The target is a bacterial cupin type-2 domain-containing protein, and the binder is an antibody Fv with a heavy and a light chain. Every structure and outcome here is computed by a model, not measured.

Target sequence: MRHVVSMEELIWKPFSVENSNGYEFQFGVVASDFTNAYSVDYVRVAPGGYSPVHIDPDNHAFYFMSGAGTVTIAGKVHAVGPGSIVKIPFGALHSIENTGQEYLVFMTIYDPPRSRG

Starting design: VH: EVQLQESGPSLVKPSQTLSLTCSVTGDSVTNDYWSWIRKFPGNKLEYMGYILPSGRTHYHPSLKSRISITRDTSKNQYYLQLNSVTTEDTATYYCASEFSMVWGAGTTVTVSS VL: DIVLTQSPATLSVTPGDSVSLSCRASQSIDFILHWYQQKSHESPRLLIKYSSIRESGIPSRFSGSGSGTDFTLSINSVETEDFGMYFCQQTYTGNQTFGGGTKLEIK

Backbone model:
Amino acid sequence: MRHVVSMEELIWKPFSVENSNGYEFQFGVVASDFTNAYSVDYVRVAPGGYSPVHIDPDNHAFYFMSGAGTVTIAGKVHAVGPGSIVKIPFGALHSIENTGQEYLVFMTIYDPPRSRG
Amino acid sequence: EVQLQESGPSLVKPSQTLSLTCSVTGDSVTNDYWSWIRKFPGNKLEYMGYILPSGRTHYHPSLKSRISITRDTSKNQYYLQLNSVTTEDTATYYCASEFSMVWGAGTTVTVSS
Amino acid sequence: DIVLTQSPATLSVTPGDSVSLSCRASQSIDFILHWYQQKSHESPRLLIKYSSIRESGIPSRFSGSGSGTDFTLSINSVETEDFGMYFCQQTYTGNQTFGGGTKLEIK
Repeated sequence: MRHVVSMEELIWKPFSVENSNGYEFQFGVVASDFTNAYSVDYVRVAPGGYSPVHIDPDNHAFYFMSGAGTVTIAGKVHAVGPGSIVKIPFGALHSIENTGQEYLVFMTIYDPPRSRG
Repeated sequence: EVQLQESGPSLVKPSQTLSLTCSVTGDSVTNDYWSWIRKFPGNKLEYMGYILPSGRTHYHPSLKSRISITRDTSKNQYYLQLNSVTTEDTATYYCASEFSMVWGAGTTVTVSS
Repeated sequence: DIVLTQSPATLSVTPGDSVSLSCRASQSIDFILHWYQQKSHESPRLLIKYSSIRESGIPSRFSGSGSGTDFTLSINSVETEDFGMYFCQQTYTGNQTFGGGTKLEIK
């Protein structure tokens, strides 16, 4: 197990769902080879990219690292950018849009952990 | 409380453009994904697309060449345009909210010569 | 596109009967399935969201269950106001789709 890895070393993989646009993932940045309590992915959304309105079967949190966008949750649109922390409770409807000209990049933390491959 | 109401013509001739209005009350037209859905004779439902808070749109691929969804934030309305209609576009058209999952009452449009 | 197959197409019952309506998806949609009621000349009315969550104001005789590909709407002790069309909707993918519907009618 490598203890220290840079984001620049990791490969971004497209994640295709019909309504999502421009989503790419670095899956399992923190995963079951280290802990079963939570998991962490990196996500980036291309300029003009967005997610559908959806729910997830977990609590998850976003930490935004670069770019500009919005998160819509509980019927309200919130601007996000570097340093923004967003908490999405289990079962909450939400969506994400990139409103900027560069990639919107964030870390997502899942409880319970996700296994996407 | 979100309410949606469709309005527009009930009869449109083939090859013309179908234009409908959805009036939204109880929420801002910029605070949701606002969609159009239609129900054909025989009760088949088809999801057409939506307009996002940013003003960006998403359209079903089968309609992409003919459909336009727009909005007017000052009137709190959003609109459907469907170009080059045929009799197969005869349906009841609904506007709907994605977050609240509320639908309008629908407006029936017949495409006939 | 994900095909939702509802069965039966028509269900004839007497008020007071308990019934189950089926919606089957062509691939897993996790829990992301919703149930609507539509009576003649009315807007669709959301009954159950995300497989099992009853919408506010919906009578407790309505319940939903299922995950993956098989989903059920149950109505315990059908009342006269329950007759009409019922359809399921998936929003798991961005190209949302609907079932063909089940007509609940008086026997």

Residues are numbered sequentially along each chain. In the starting model, heavy Tyr33 and Phe99 sit against target Val53 and its neighbours, while heavy CDR-H2 lies across target Tyr50 and Glu97. Light Tyr50 touches target Ile55 and Leu93, and light CDR-L3 meets the target loop carrying Glu18 and Asn19.

Each design is built on and compared with the best one so far, called the parent sequence.

## Design 1: light Ile53 to Tyr

Problem: Light Ile53, in CDR-L2, makes no steady target contact. What verdict would you predict for Tyr here?

Solution: Neutral; predicted binding is flat, and the parent sequence stays. The ring reaches target Phe90, but heavy Arg56 slips off target Tyr50, perhaps cancelling any benefit.

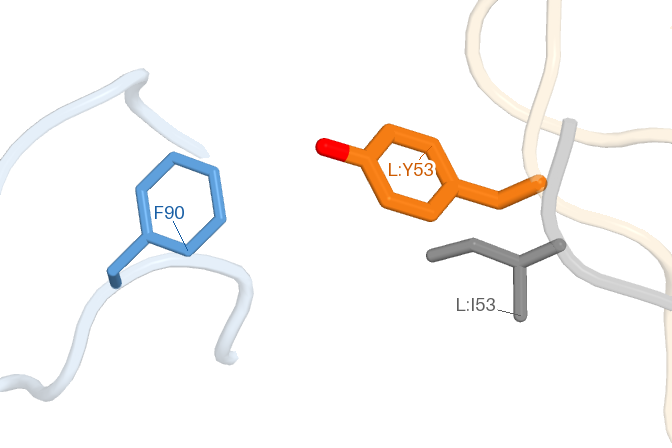
Light Ile53 to Tyr beside target Phe90, with the old side chain gray, the new one orange and target residues blue. Each close-up shows one of several predicted models, with close polar atoms joined by dashes; only those that persist from model to model count as bonds in the text.

## Design 2: heavy Phe99 to Tyr

Problem: Heavy Phe99, in CDR-H3, nestles against target Val53, Thr72, Leu93 and His94. Is the Tyr variant predicted to hold on as well as before?

Solution: No, far less well, and the edit is dropped. The model cannot place the antibody confidently. Tyr adds only a hydroxyl, so this largely nonpolar patch may lack the room or the hydrogen-bond partner it needs.

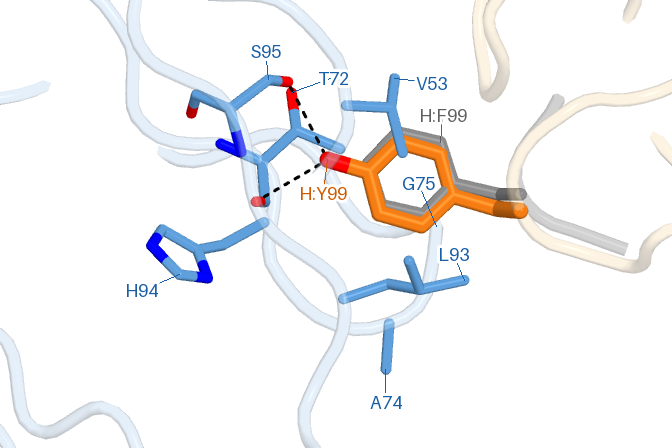
Heavy Phe99 to Tyr among target Val53, Thr72, Leu93 and His94.

## Design 3: heavy Arg56 to Trp and Phe99 to Trp

Problem: Heavy Arg56, in CDR-H2, rests on target Gly48 and Tyr50 and forms a salt bridge with target Glu97. Heavy Phe99 occupies the patch beside target Leu93. How is predicted binding affected when both become Trp?

Solution: Very negatively, so neither is kept. No reliable pose emerges. Crowding at heavy position 99 would fit the Tyr result, but either edit could be responsible.

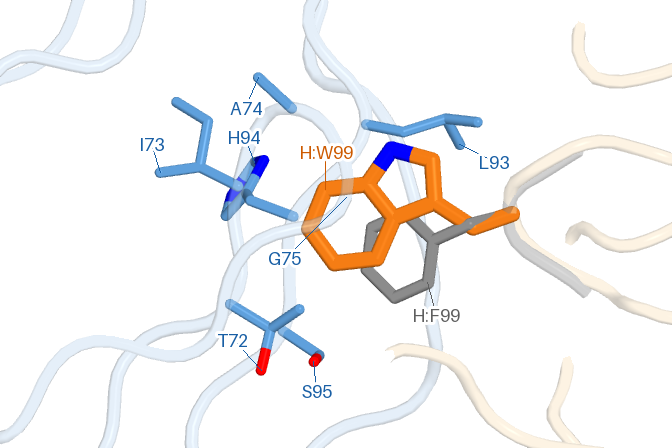
Heavy Phe99 to Trp, overlaid on the parent's pose near target Thr72, Leu93 and His94.

## Design 4: heavy Asn31 to Leu and Tyr33 to Lys

Problem: In CDR-H1, heavy Asn31 grazes target Thr72, Gly75 and Val77. Heavy Tyr33 lies against target Pro52, Val53 and Ser95, hydrogen bonding to Ser95 and the Ser51 backbone. Do Leu31 and Lys33 weaken or strengthen the modelled association?

Solution: They weaken it greatly and are discarded. The binding arrangement becomes uncertain. Losing the well-connected Tyr ring is the likelier cause, though the edits are not tested separately.

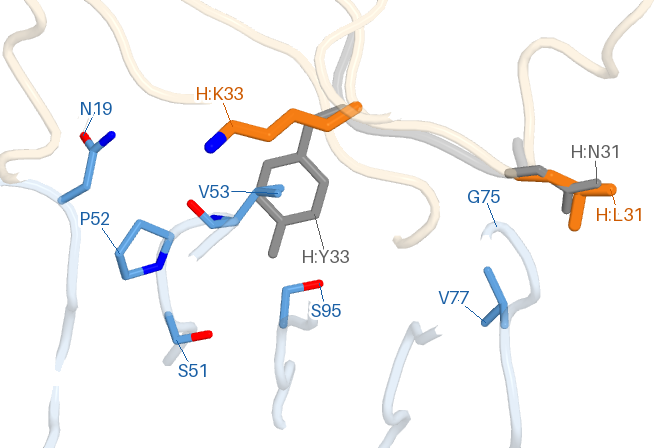
Heavy Asn31 to Leu and Tyr33 to Lys, overlaid on the parent's pose near target Ser51, Val53, Val77 and Ser95.

## Design 5: heavy Asn31 to Arg and Phe99 to Leu

Problem: Heavy Asn31 skims the surface near target Val77, while heavy Phe99 presses on target Val53 and Leu93. Is the variant with Arg31 and Leu99 predicted to bind less well than the parent sequence?

Solution: Yes, much less well, and it is set aside. The model settles on no convincing complex. Leu is hydrophobic but may not fill the space like a flat ring, and the new Arg could also contribute.

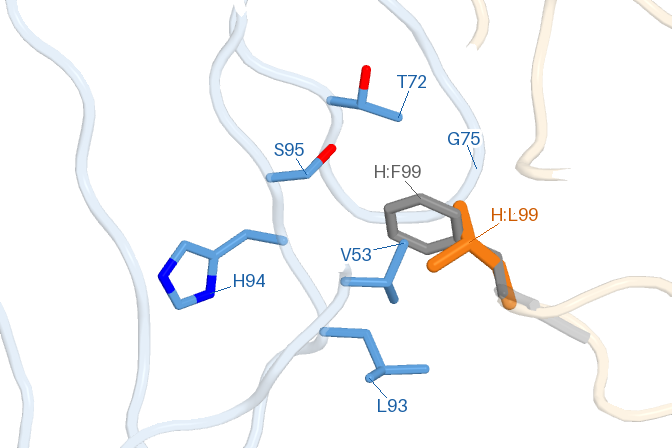
Heavy Phe99 to Leu, overlaid on the parent's pose near target Val53, Thr72 and Leu93.

## Design 6: light Gly94 to Asn

Problem: Light Gly94, in CDR-L3, hydrogen bonds through its backbone to target Asn19. What is your predicted verdict on Asn here?

Solution: Favourable; predicted binding goes up, and this becomes the parent sequence. Asn gives up that bond and only brushes target Glu18, Asn19, Ser20, Tyr50 and Pro52. Heavy Tyr50 now packs against target Tyr50, while heavy His58 stops packing on target Asn19. The gain may come from this resettling, since Asn's own contacts explain little.

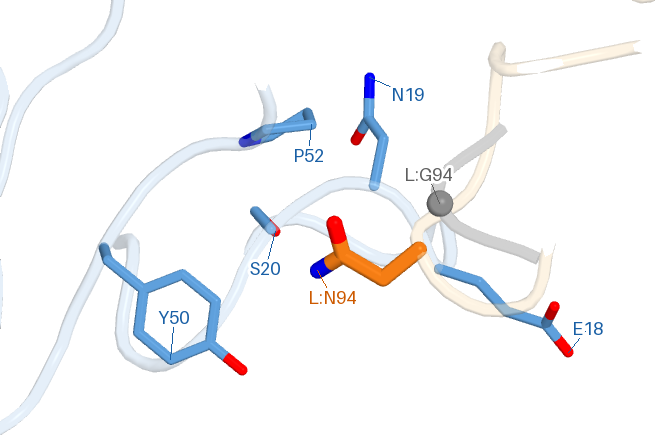
Light Gly94 to Asn beside target Glu18, Asn19, Ser20, Tyr50 and Pro52.

## Design 7: heavy Ser54 to Asn

Problem: Heavy Ser54, in CDR-H2, hydrogen bonds to target Glu97 through both backbone and side chain. Is the Asn variant expected to keep as good a grip?

Solution: No, its predicted grip is far poorer, and Ser stays. With no trustworthy pose to inspect, we can only infer that the larger amide fails to reproduce the hydroxyl's close fit.

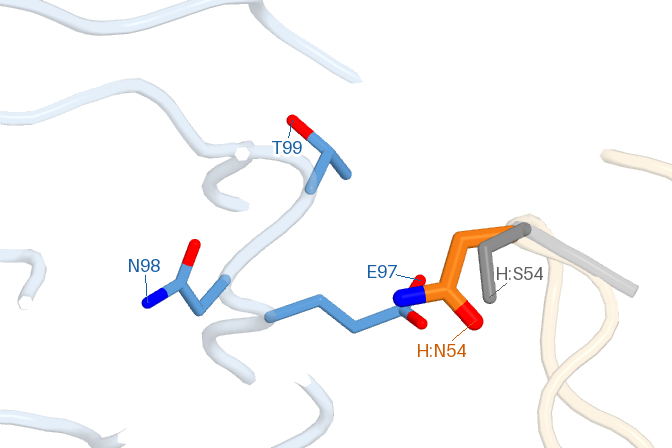
Heavy Ser54 to Asn, overlaid on the parent's pose near target Glu97, Asn98 and Thr99.

## Design 8: light Phe31 to Tyr

Problem: Light Phe31, in CDR-L1, leans on target Ile55, Asp56 and Pro57. How does Tyr affect computed binding?

Solution: It doesn't, really, so Phe stays. Tyr still touches target Pro57 and hydrogen bonds to the target Ile55 backbone. However, it packs less widely, and heavy Arg56 loses a bond to the target Asn98 backbone. The exchange appears roughly even.

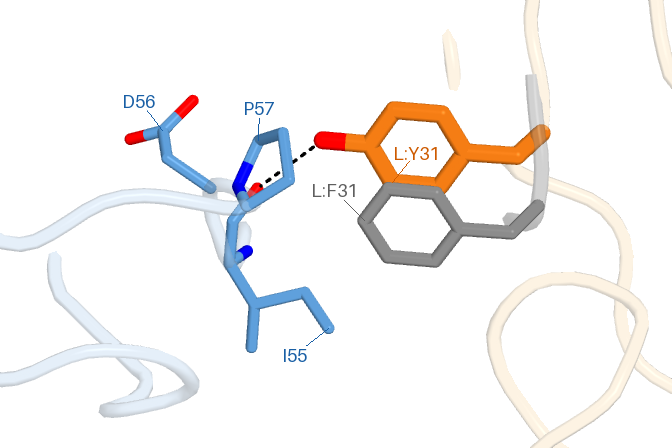
Light Phe31 to Tyr beside target Ile55, Asp56 and Pro57.

## Design 9: heavy Pro53 to Asn

Problem: Heavy Pro53, in CDR-H2, sits against target Val77. Does Asn weaken or strengthen the predicted association?

Solution: It weakens it, and the edit is dropped. Asn keeps the Val77 contact and hydrogen bonds to target Thr72, while heavy Phe99 gains packing on target Ser95. These additions do not explain the decline. Proline restricts the backbone, so it may be holding the loop in shape.

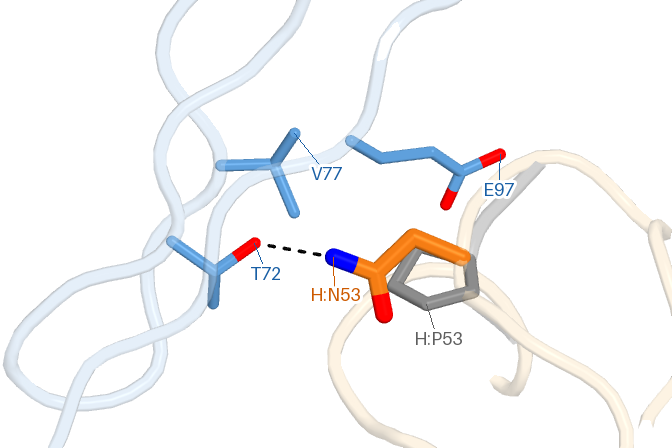
Heavy Pro53 to Asn beside target Thr72, Val77 and Glu97.

## Design 10: heavy Pro53 to Leu

Problem: Heavy Pro53 offers target Val77 a small nonpolar surface. Is a variant with the larger Leu predicted to bind less well?

Solution: Yes, far less well, so Pro remains. Leu packs on target Thr72 and Val77, and its backbone bonds to target Glu97. Light Tyr92 and Asn95 also gain contacts, with target Phe15 and Glu18 respectively. Again, loop shape seems a better explanation than contacts.

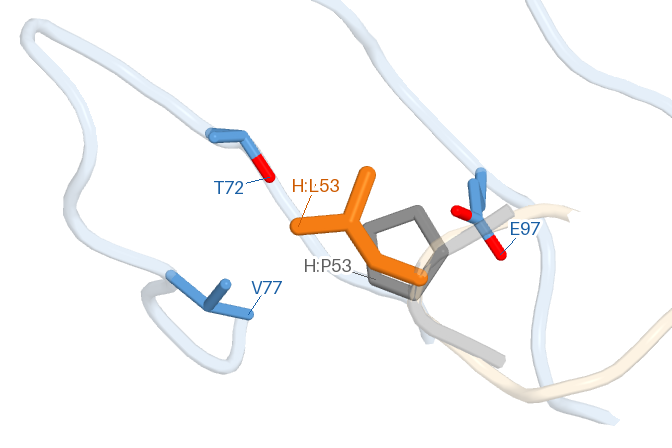
Heavy Pro53 to Leu beside target Thr72, Val77 and Glu97.

## Design 11: heavy Tyr33 to Glu and His58 to Leu

Problem: Heavy Tyr33 combines ring packing with hydrogen bonds to target Ser51 and Ser95. Heavy His58 hydrogen bonds to target Tyr50. What verdict would you predict for Glu33 with Leu58?

Solution: Strongly unfavourable; predicted binding plunges, and neither is kept. The pose is unresolved. Glu removes the ring and may bring a negative charge near target Glu97, while Leu cannot replace the His bond. Either could matter.

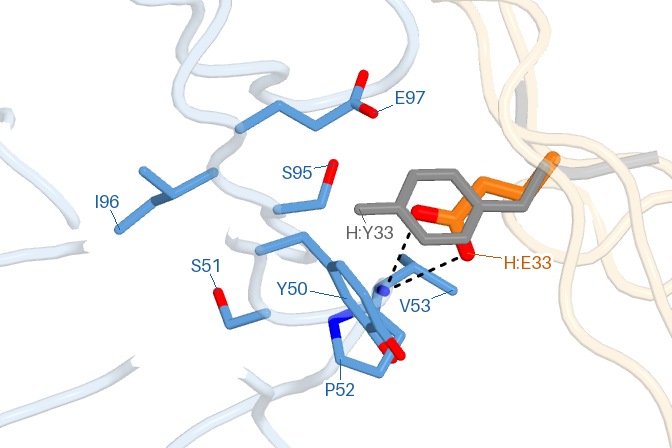
Heavy Tyr33 to Glu near target Ser51, Val53, Ser95 and Glu97.

## Design 12: heavy Asn31 to Gln

Problem: Heavy Asn31 only just reaches target Thr72, Gly75 and Val77. Does the longer Gln hold on as well in the model?

Solution: Yes, about as well, and the parent sequence stands. Gln packs on target Val77 and bonds to its backbone. Meanwhile, heavy Tyr33 loses its bond to target Ser95, and heavy Arg56 its bond to target Asn98, which may offset the gain.

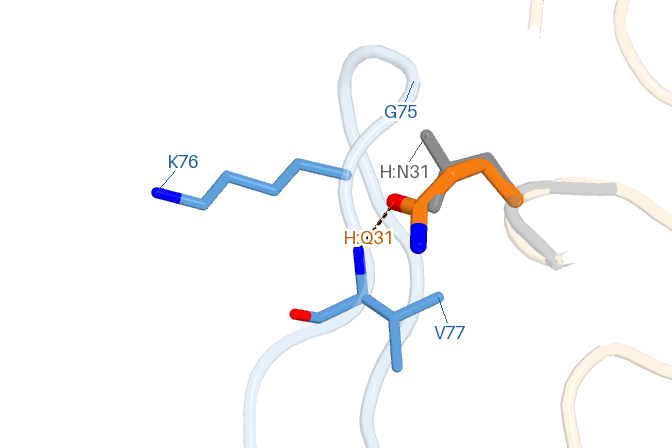
Heavy Asn31 to Gln beside target Gly75, Lys76 and Val77.

## Design 13: heavy Pro53 to Lys

Problem: Heavy Pro53 contacts target Val77, near the acidic target Glu97. How is predicted binding affected by Lys?

Solution: Very negatively, and it is discarded. The model finds no dependable pose. Polar, hydrophobic and charged replacements all fare worse, supporting the idea that proline's compact, rigid ring is what counts.

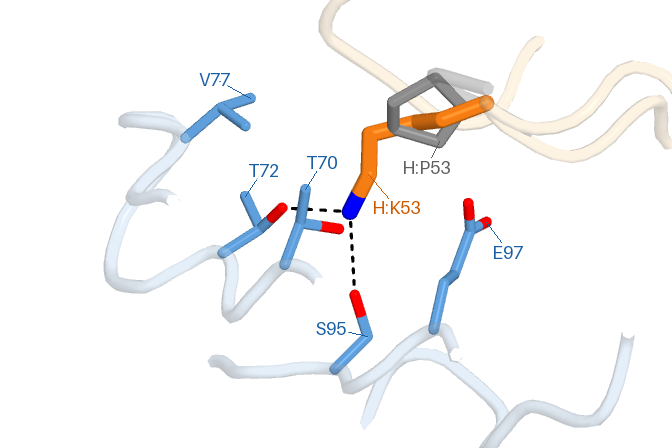
Heavy Pro53 to Lys, overlaid on the parent's pose near target Thr72, Val77 and Glu97.

## Design 14: heavy Glu98 to Gln and light Thr91 to Asn

Problem: Heavy Glu98, in CDR-H3, packs on target Val53. Light Thr91, in CDR-L3, has no consistent target contact. Do heavy Gln98 and light Asn91 weaken or strengthen the modelled association?

Solution: They strengthen it, and both enter the parent sequence. Gln keeps the Val53 contact, and Asn hydrogen bonds to that residue's backbone. Heavy Asn31 gains a bond to the target Gly75 backbone, while light Phe31 leaves target Ile55. Removing a charge beside nonpolar Val53 and pairing its backbone could each help, but their shares are unknown.

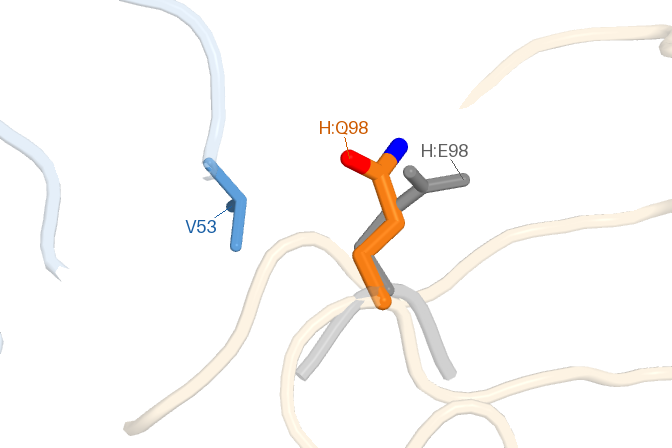
Heavy Glu98 to Gln beside target Val53.

## Design 15: light Tyr50 to Phe

Problem: Light Tyr50, in CDR-L2, lies against target His54, Ile55 and Leu93. Is the Phe variant predicted to bind less well than the parent sequence?

Solution: No, predicted binding is better, and the edit carries forward. Phe touches the same residues. The hydroxyl had no hydrogen bond to the target, so removing it probably spares the cost of burying a polar group on a greasy surface.

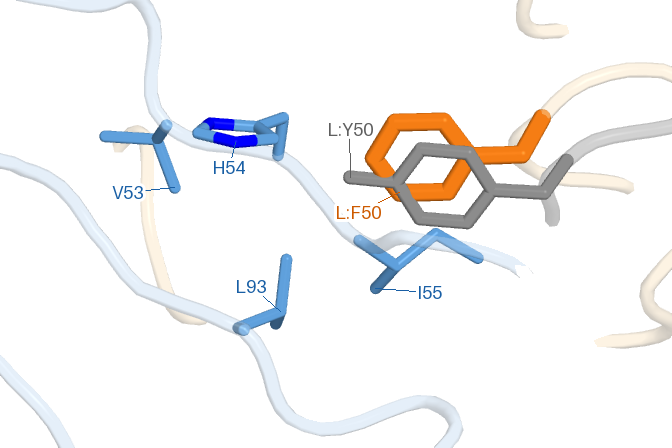
Light Tyr50 to Phe beside target Val53, His54, Ile55 and Leu93.

## Design 16: heavy Arg56 to Leu

Problem: Heavy Arg56 touches target Gly48, forms a salt bridge with target Glu97 and bonds to the target Asn98 backbone. What is your predicted verdict on Leu?

Solution: Neutral; predicted binding is about level, and Arg stays. Leu loses the polar links but packs on target Gly48 and Tyr50. The salt bridge seems dispensable, perhaps because packing compensates.

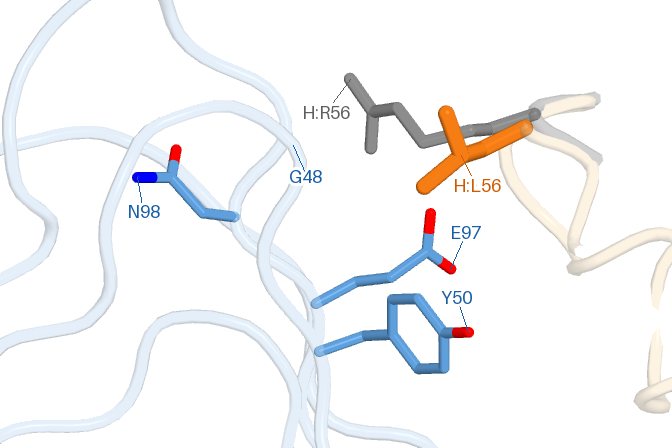
Heavy Arg56 to Leu beside target Gly48, Tyr50, Glu97 and Asn98.

## Design 17: light Ile32 to Ser, Ile53 to Tyr, Thr93 to Phe and Gln96 to Lys

Problem: Light Ile32 and Gln96 make no steady target contact. Light Ile53 grazes target Ile55, and light Thr93 skims target Glu18 and Asn19. With all four edits, is the antibody predicted to hold on as well?

Solution: Yes, and even better, so all four are kept. Light Phe93 packs on target Phe15, Ser16 and Asn19, and light Tyr53 on target Ile55. Light Lys96 brushes target Pro52, while light Ser32 stays clear. Light Asn94 now packs on target Asn21 and hydrogen bonds to it and to the target Tyr50 backbone. A better-seated CDR-L3 is a plausible reason, but no single edit can be credited, and Tyr53 alone was neutral in an earlier parent.

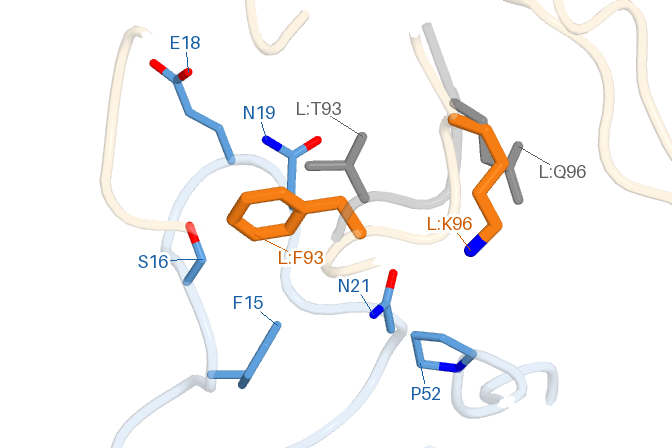
Light Thr93 to Phe and Gln96 to Lys near target Phe15, Ser16, Asn19, Asn21 and Pro52.

## The resulting antibody

Design 17 is the best overall, with a confidently modelled interface and far better predicted binding than the start. It carries heavy Gln98 and light Ser32, Phe50, Tyr53, Asn91, Phe93, Asn94 and Lys96.

Final design: VH: EVQLQESGPSLVKPSQTLSLTCSVTGDSVTNDYWSWIRKFPGNKLEYMGYILPSGRTHYHPSLKSRISITRDTSKNQYYLQLNSVTTEDTATYYCASQFSMVWGAGTTVTVSS VL: DIVLTQSPATLSVTPGDSVSLSCRASQSIDFSLHWYQQKSHESPRLLIKFSSYRESGIPSRFSGSGSGTDFTLSINSVETEDFGMYFCQQNYFNNKTFGGGTKLEIK

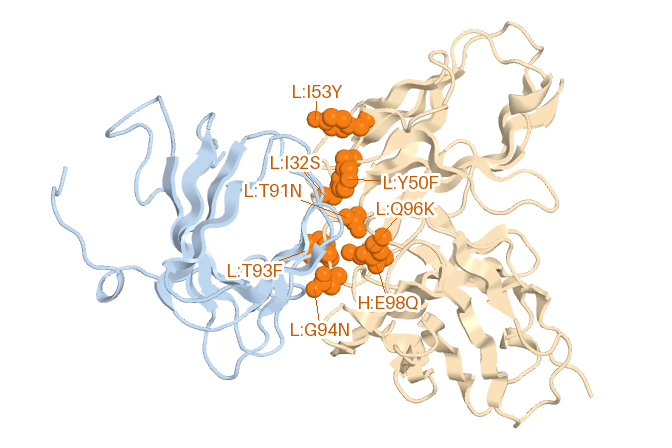
The whole final complex, with the target pale blue, the binder pale orange and side chains that differ from the start as orange spheres.

## What this target wants

The predictions favour plain aromatic rings on the nonpolar surface around target Val53, Ile55 and Leu93. Phe beats Tyr at both heavy 99 and light 50. They also favour keeping heavy Tyr33, which both packs and hydrogen bonds, although it was only replaced alongside other edits.

Near target Val77 and Glu97, they favour rigid heavy Pro53 and small, hydroxyl-bearing heavy Ser54. Heavy 56 accepts Arg or Leu, and conservative edits at heavy 31 and light 31 change little.

In CDR-L3, the predictions favour Asn at light 94. With less certainty, because they arrived in combinations, they favour neutral amides at heavy 98 and light 91 beside target Val53, and Phe at light 93 against target Phe15.

They argue against replacing heavy Pro53 or Phe99, enlarging heavy Ser54, or putting a charge at heavy 33. They also caution against judging an edit by its new contacts alone, since several designs gain contacts without any rise in predicted binding.